Client: The target is a RelE family toxin from a toxin-antitoxin system: MDTPYVIEIEPEVRLWLMNLPYNDFLVVEHVAELLRARPTTLGEPYSRHLGDGVRELRFSLGRRGGATRIPYWLAPGRRIVLLTVFRKTRRRETAEVARAKRAKVLCQTEHPPAHDVYTRTADEEKEKR
The starting design is a 78-residue minibinder: DNLFAAFFRGRKIVEGNYSPEELEKELEKAIKEFGKSKEEREVLIHAMKKGLKKPKIKNSPEKSKVVKESIEYLKSLQ

Structure prediction before any mutation:
């Protein structure tokens, strides 16, 4: 059995998860488990590529089945980093893809491969995003 | 550290249909599995606080006591 990937959650996604209604939470759990089990091969309808190494998880949430997206990337060390979260609308999608790509770049810059992150809790400056 | 898993475990326990004794055992297991890091403890506490607002727990003095004691234990480790 291969070493499993671990899902890491940027603060924006963490806050969003904390506030999900339970039925939506179950949908997210299901898709997230598919991603964890098949991190490199998960595809349509659950995931798609956005370019520049960024992918997105895709959900239909709420009673209206609203399209929700969580951009992510597969970081070194078998980590799946959930970067941002947004509700898809025609106007927001381009801006949200760009925002997710910037979030990935910042993540790489703050956490170069093979770096130790436990010292971050003593440094408020790393929370500036 | 498995922050994502802690989210789902905490929420599922407080949303479940448990007796007070079963609830206590499930919370104890979750705390043992996920109570090691500050971030995981925060997530479990958040889920438990949401659980205190659910009718199944809110309307049961025994379940409310179990959940409140679990929260206080986790806070003591912070």
């Amino acid at each position: 059995m291969d070493t499993p990937y671990v899902i890491e959650i940027e603060p924006e996604v963490r806050l969003w998860l904390m506030n999900l209604p339970y039925n939506d939470f179950l949908v997210v759990e299901h898709v997230a488990e598919l991603l964890r089990a098949r991190p490199t091969t998960l595809g349509e309808p659950y995931s798609r590529h956005l370019g520049d190494g960024v992918r997105e998880l895709r959900f239909s949430l709420g009673r209206r089945g609203g399209a929700t997206r969580i951009p992510y990337w597969l970081a070194p060390g078998r980590r799946i980093v959930l970067l941002t979260v947004f509700r898809k609308t025609r106007r927001r999608e381009t801006a949200e893809v760009a925002r997710a790509k910037r979030a990935k770049v910042l993540c790489q810059t703050e956490h170069p491969p093979a770096h130790d992150v436990y010292t971050r809790t003593a440094d408020e400056e790393k929370e500036k995003r | 550290d498995n922050l994502f898993a802690a989210f789902f475990r905490g929420r599922k326990i407080v949303e479940g249909n448990y007796s007070p004794e079963e609830l206590e055992k499930e919370l104890e297991k979750a705390i043992k599995e996920f109570g090691k890091s500050k971030e995981e403890r925060e997530v479990l506490i958040h889920a438990m606080k949401k659980g205190l607002k659910k009718p199944k727990i809110k309307n049961s003095p025994e379940k409310s006591k179990v959940v409140k004691e679990s929260i206080e234990y986790l806070k003591s480790l912070q």
What is the site like?

Consultant: Every structure and outcome here is a computed prediction, not a measurement. On the binder's first helix, F4, F7 and F8 cover a largely hydrophobic target patch that includes I7, I9, L17, M18 and F25. Binder R11 hydrogen-bonds to the backbone of target L20, binder K12 pairs with target E29, and binder E15 rests against target Y22. From the third helix, E42 forms a salt bridge with target R14, and H46 meets target M18.

Client: In the first round, does H46->Y reduce the binder's affinity for the target?

Consultant: Yes, it reduces the predicted affinity. The histidine lies against target M18 and hydrogen-bonds to its backbone. With tyrosine, no reliable pose emerges, so a poor fit for the larger ring is only an inference. The starting design remains the reference, meaning the best design so far, on which each round builds.

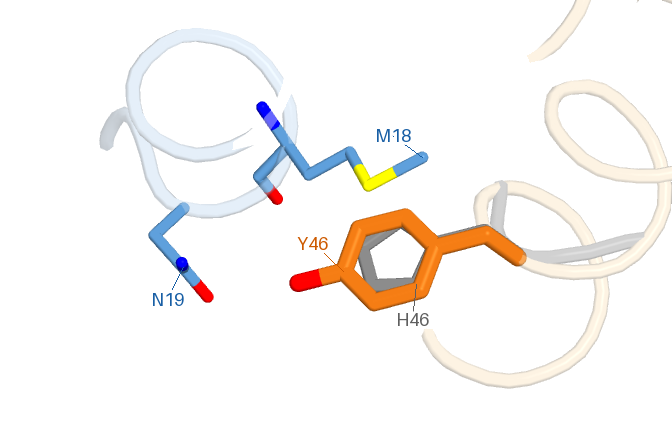
H46->Y beside target M18 and N19, with the old side chain gray, the new one orange and target residues blue. Only one of the repeated predictions is pictured each time, with dashes for its possible hydrogen bonds; the text follows the consensus of the predictions, so the two can differ.

Client: Tell me whether R11->F affects how the binder binds.

Consultant: It seems to: predicted binding weakens. Arginine lies along target F25 and donates a hydrogen bond to the backbone of target L20. Phenylalanine cannot make that bond, a plausible cause, though the variant's placement is uncertain.

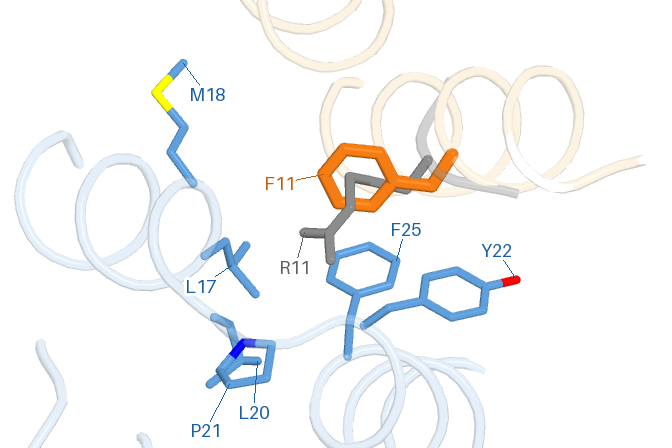
R11->F near target L20, Y22 and F25.

Client: Could F4->W with A47->F give the binder a tighter hold?

Consultant: Yes, a tighter predicted hold, and this becomes the reference. Tryptophan keeps the contacts with target I7, I9, L17 and A32 and also reaches L82. Binder A47 has no consistent partner, whereas F47 grazes target L17, M18 and F25. The larger rings may cover the hydrophobic patch more fully, but neither mutation can be credited alone.

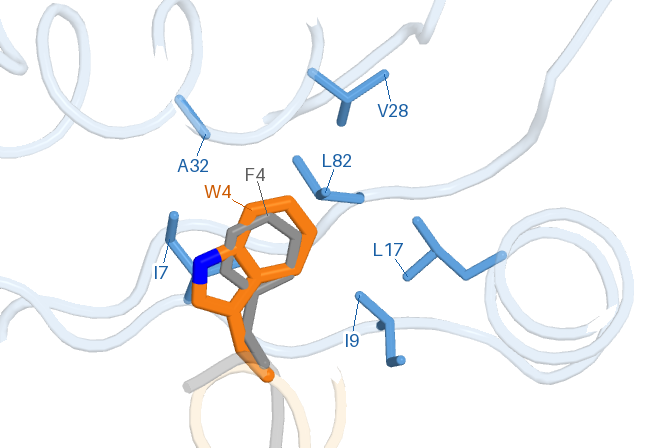
F4->W among target I7, I9, L17, A32 and L82.

Client: Does the H46->E variant bind more tightly or more loosely than the reference?

Consultant: More loosely, by prediction. Both side chains contact target M18, and binder F47 now settles against it too, so the contacts don't explain the loss. A negative charge may be costly beside that nonpolar side chain.

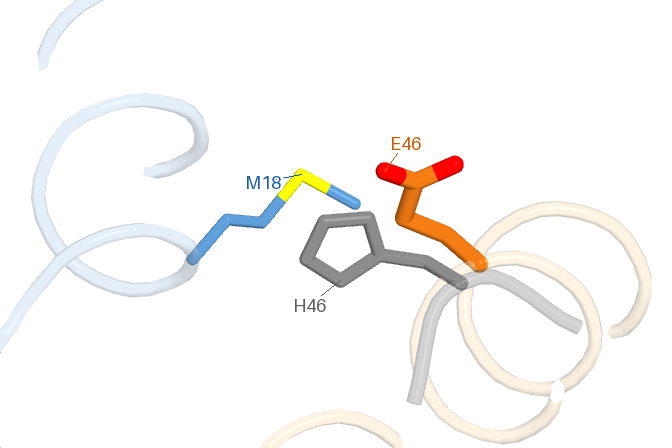
H46->E beside target M18.

Client: How's binding affected by E15->M?

Consultant: Negatively, with a large predicted loss. Glutamate rests against target Y22, while the methionine variant cannot be placed reliably. Methionine has similar reach but no carboxylate, which suggests that polarity or charge matters here.

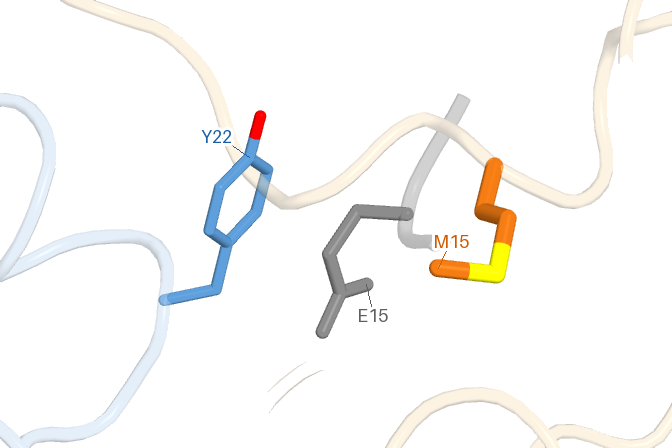
E15->M beside target Y22.

Client: Suppose E39->F were present. Would this become a poorer binder?

Consultant: Yes, a far poorer one in the predictions. Binder E39 only brushes target R14, and the variant has no dependable pose. So light a contact hardly explains the drop, though an acid probably suits the arginine's surroundings better than an oily ring.

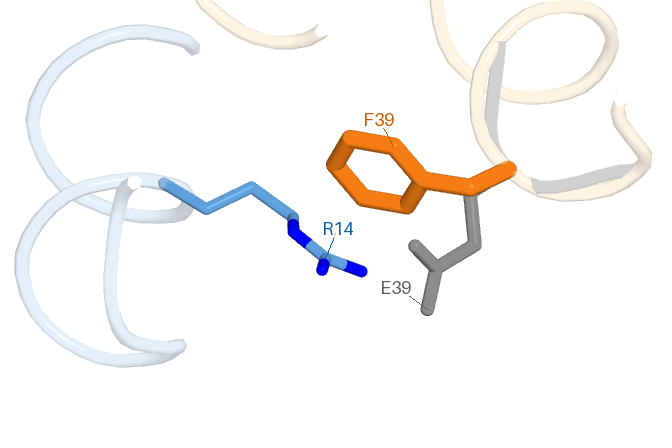
E39->F beside target R14.

Client: Does W4->M reduce affinity?

Consultant: Yes, predicted affinity falls sharply. Tryptophan spans target I7, I9, L17, A32 and L82; with methionine, the binder's position is unresolved. A slim, flexible chain probably cannot replace that broad ring.

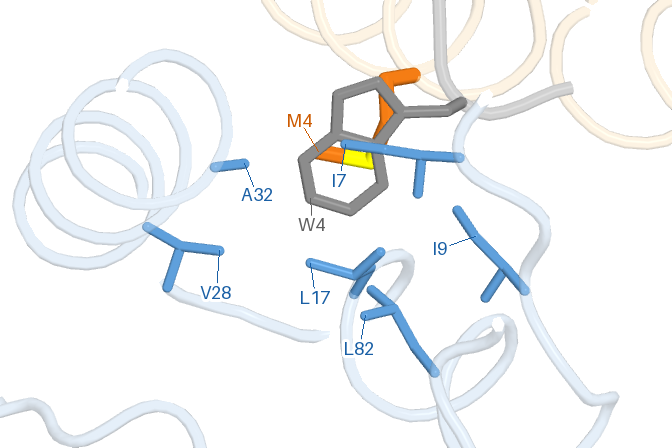
W4->M among target I7, I9, L17, A32 and L82.

Client: Tell me whether W4->L with E15->W affects binding.

Consultant: It seems to: modelled binding weakens. Leucine retains only target I7 from the patch that binder W4 covers, while the new W15 still contacts target Y22. Lost hydrophobic coverage is a likely contributor, but the two effects cannot be separated.

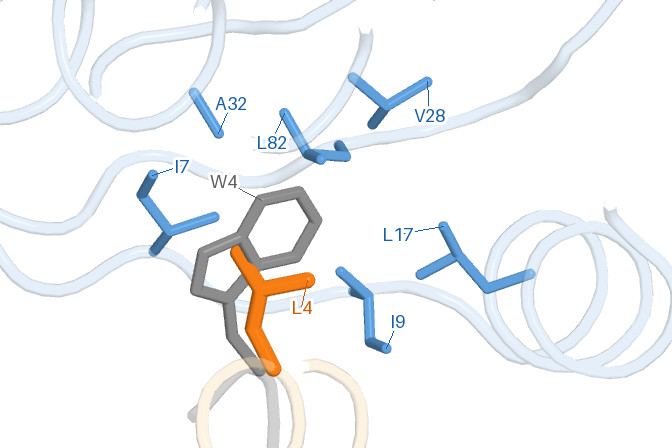
W4->L among target I7, I9, L17, A32 and L82.

Client: Could F8->K give a tighter hold?

Consultant: Yes, a much tighter predicted hold, making this the new reference. Phenylalanine lies against target F25 and E29. Lysine keeps the E29 contact and forms a salt bridge with target E33, despite the positive target R36 nearby.

The pose also shifts. Binder W4 gains contact with target E29 and a hydrogen bond to target E33, and binder R11 reaches target L26. In exchange, binder R11 loses its bond to target L20, binder K12 its bridge to target E29, and binder L3 its contact with target I9. Lysine plausibly suits this acidic stretch, though the whole rearrangement may contribute.

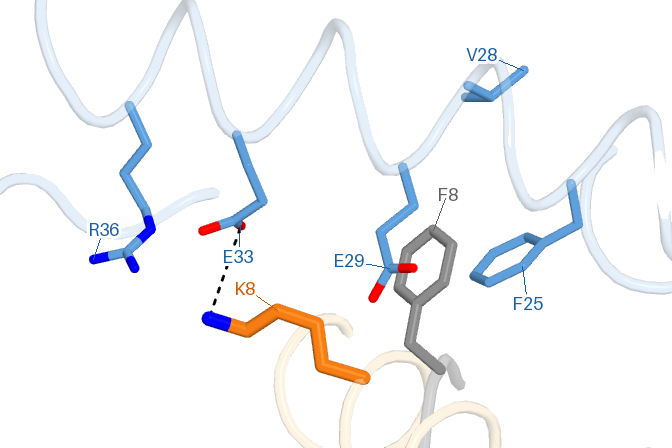
F8->K near target F25, E29, E33 and R36.

Client: With K8->D and E15->S, does it bind more tightly or more loosely than the reference?

Consultant: Far more loosely, by prediction. In the reference, binder K8 pairs with target E33 and binder E15 hydrogen-bonds to target Y22. The variant has no trustworthy pose. Aspartate may repel target E29 and E33, and serine may fall short of the tyrosine; either or both could be responsible.

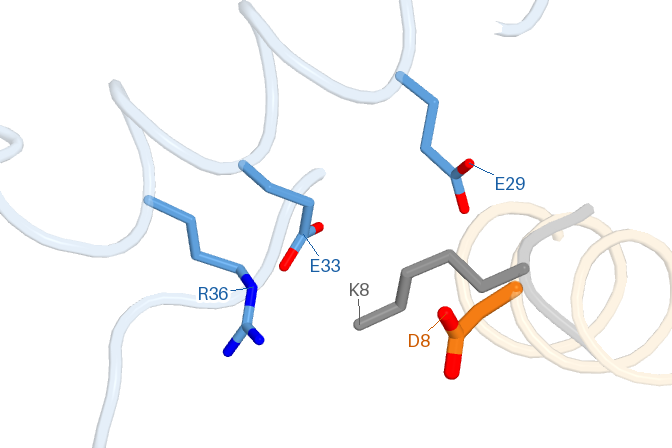
K8->D near target E29, E33 and R36.

Client: How's binding affected by H46->E on the current reference?

Consultant: Negatively, and the computed loss is large. Contact with target M18 persists, but the binder moves. Its K8 no longer rests against target E33, and its R11 leaves target L26 to bond with the backbone of target L17 and L20. Glutamate loses on both backgrounds, suggesting that an acid is unwelcome here.

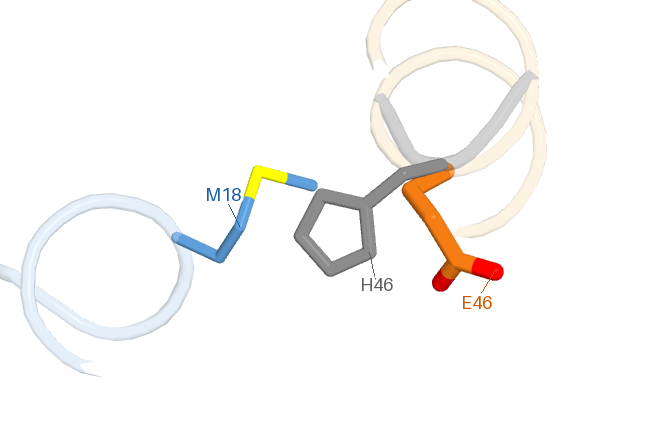
H46->E beside target M18, with the old binder laid onto the new pose.

Client: Suppose E15->K were present. Would this become a poorer binder?

Consultant: Yes, it is expected to be far poorer. Lysine still touches target Y22 but loses glutamate's hydrogen bond. A carboxylate can accept a bond from the tyrosine hydroxyl and lysine cannot. A preference for glutamate's reach and chemistry would also fit the earlier replacements here.

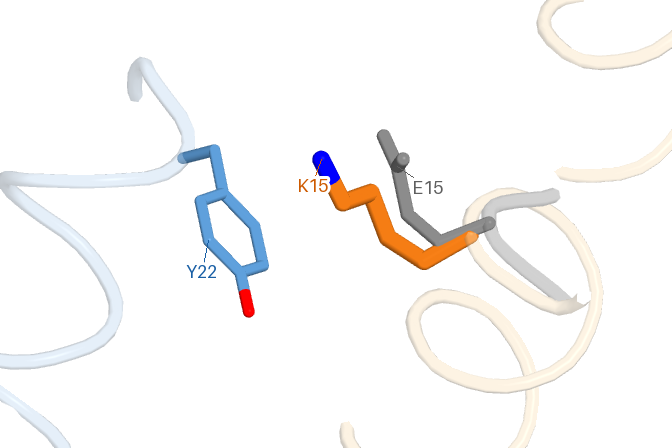
E15->K beside target Y22.

Client: Does V43->L reduce affinity?

Consultant: Yes, it greatly reduces predicted affinity. Either residue contacts target M18, but the pose changes. Binder R11 trades its packing against target L26 and E29 for backbone bonds to target L17 and L20, and binder K8 loses its packing against target E33. Binder E39 gains a salt bridge with target R14, apparently without compensating. The extra bulk may nudge the binder out of its favored seat.

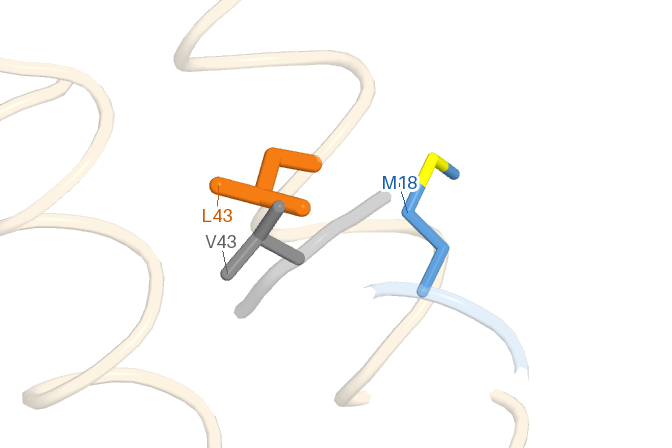
V43->L beside target M18.

Client: Tell me whether L3->F with R11->N affects binding.

Consultant: It seems to: predicted binding weakens a great deal. Binder L3 contacts target R14, and phenylalanine adds target I9, L17 and M18. Asparagine, however, keeps only target Y22, giving up arginine's contacts with F25 and L26 and its salt bridge with E29. The binder shifts, and although its K8 now pairs with target E29, its W4 loses target I7 and the bond to target E33. The blame cannot be divided, but extra local contact evidently need not improve the whole interface.

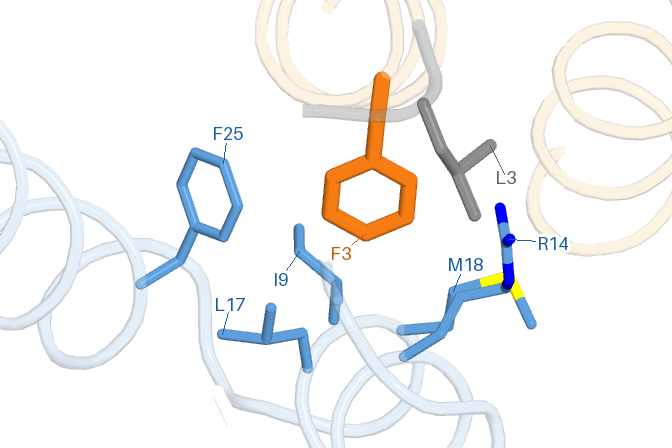
L3->F near target I9, R14, L17 and M18.

Client: Could L3->V with F7->Y give a tighter hold?

Consultant: No, a far looser predicted hold. Valine loses target R14 and only skims target I9. Tyrosine keeps most of phenylalanine's contacts and hydrogen-bonds to the backbone of target R14, but loses target F25. In the shifted pose, binder K8 and R11 lose packing against target E33 and E29, respectively. The added hydroxyl, the shorter valine or both may unseat the helix.

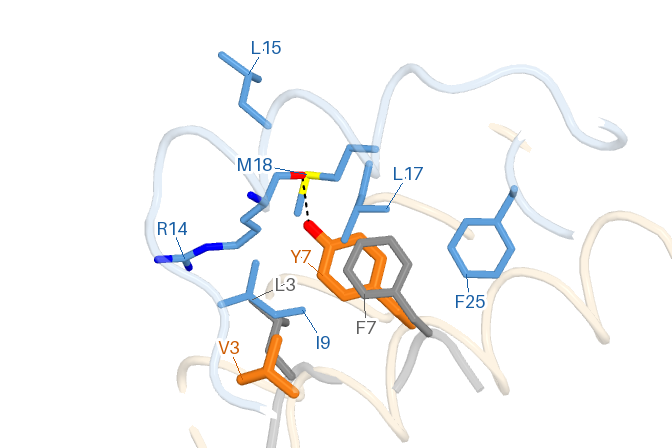
F7->Y and L3->V near target I9, R14, L17, M18 and F25.

Client: Does the K50->E variant bind more tightly or more loosely?

Consultant: More tightly than the reference, by prediction, so the mutation is carried forward. Both residues lie against target Y22, and binder L3 takes over contact with target I9 from binder W4. Those changes don't explain the gain. Reversing the charge might improve the local electrostatics, but no new salt bridge to the target appears.

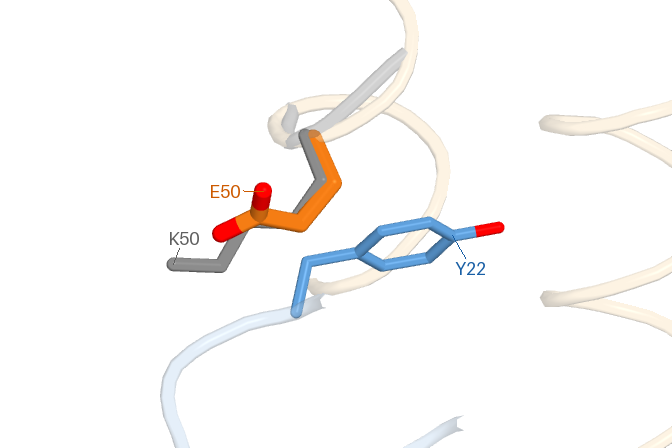
K50->E beside target Y22.

Client: How's binding affected by N2->R?

Consultant: It isn't, really: predicted binding is about the same, and the reference stays. This loop asparagine only grazes target V6 and I7, and arginine finds no lasting partner, so the position seems peripheral.

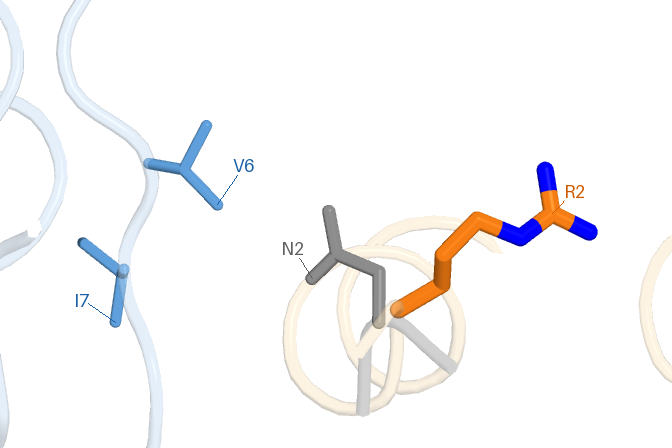
N2->R near target V6 and I7.

Client: Which design is best overall?

Consultant: The one carrying F4->W, F8->K, A47->F and K50->E. It has a confidently modelled interface and is predicted to bind far better than the start. Its sequence is: DNLWAAFKRGRKIVEGNYSPEELEKELEKAIKEFGKSKEEREVLIHFMKEGLKKPKIKNSPEKSKVVKESIEYLKSLQ

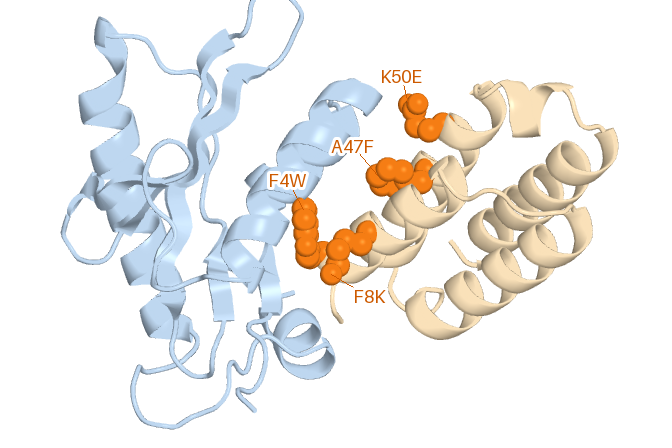
The final complex, with the target pale blue, the binder pale orange and side chains that differ from the start as orange spheres.

Client: What does this target want from a binder?

Consultant: The predictions favor an aromatic center with well-matched polar edges. Binder W4 and F7 together cover target I7, I9, L17, M18, F25 and A32, with the tryptophan also hydrogen-bonding to target E33. Long positive side chains at binder positions 8 and 11 pair with target E33 and E29. Glutamate at binder position 15 bonds to target Y22, and binder E42, never varied, pairs with target R14.

On the third helix, they favor keeping V43 and H46 against target M18, E39 beside target R14, and glutamate over lysine at position 50. Binder F47 lies against target Y22 and F25, though its separate contribution is unknown.

They argue against shrinking binder W4, replacing its R11 or E15, putting phenylalanine at 39, or placing leucine at 43 or tyrosine or glutamate at 46. Several losing variants gain contacts while shifting the binder, so the predictions favor preserving the whole arrangement over adding any single contact.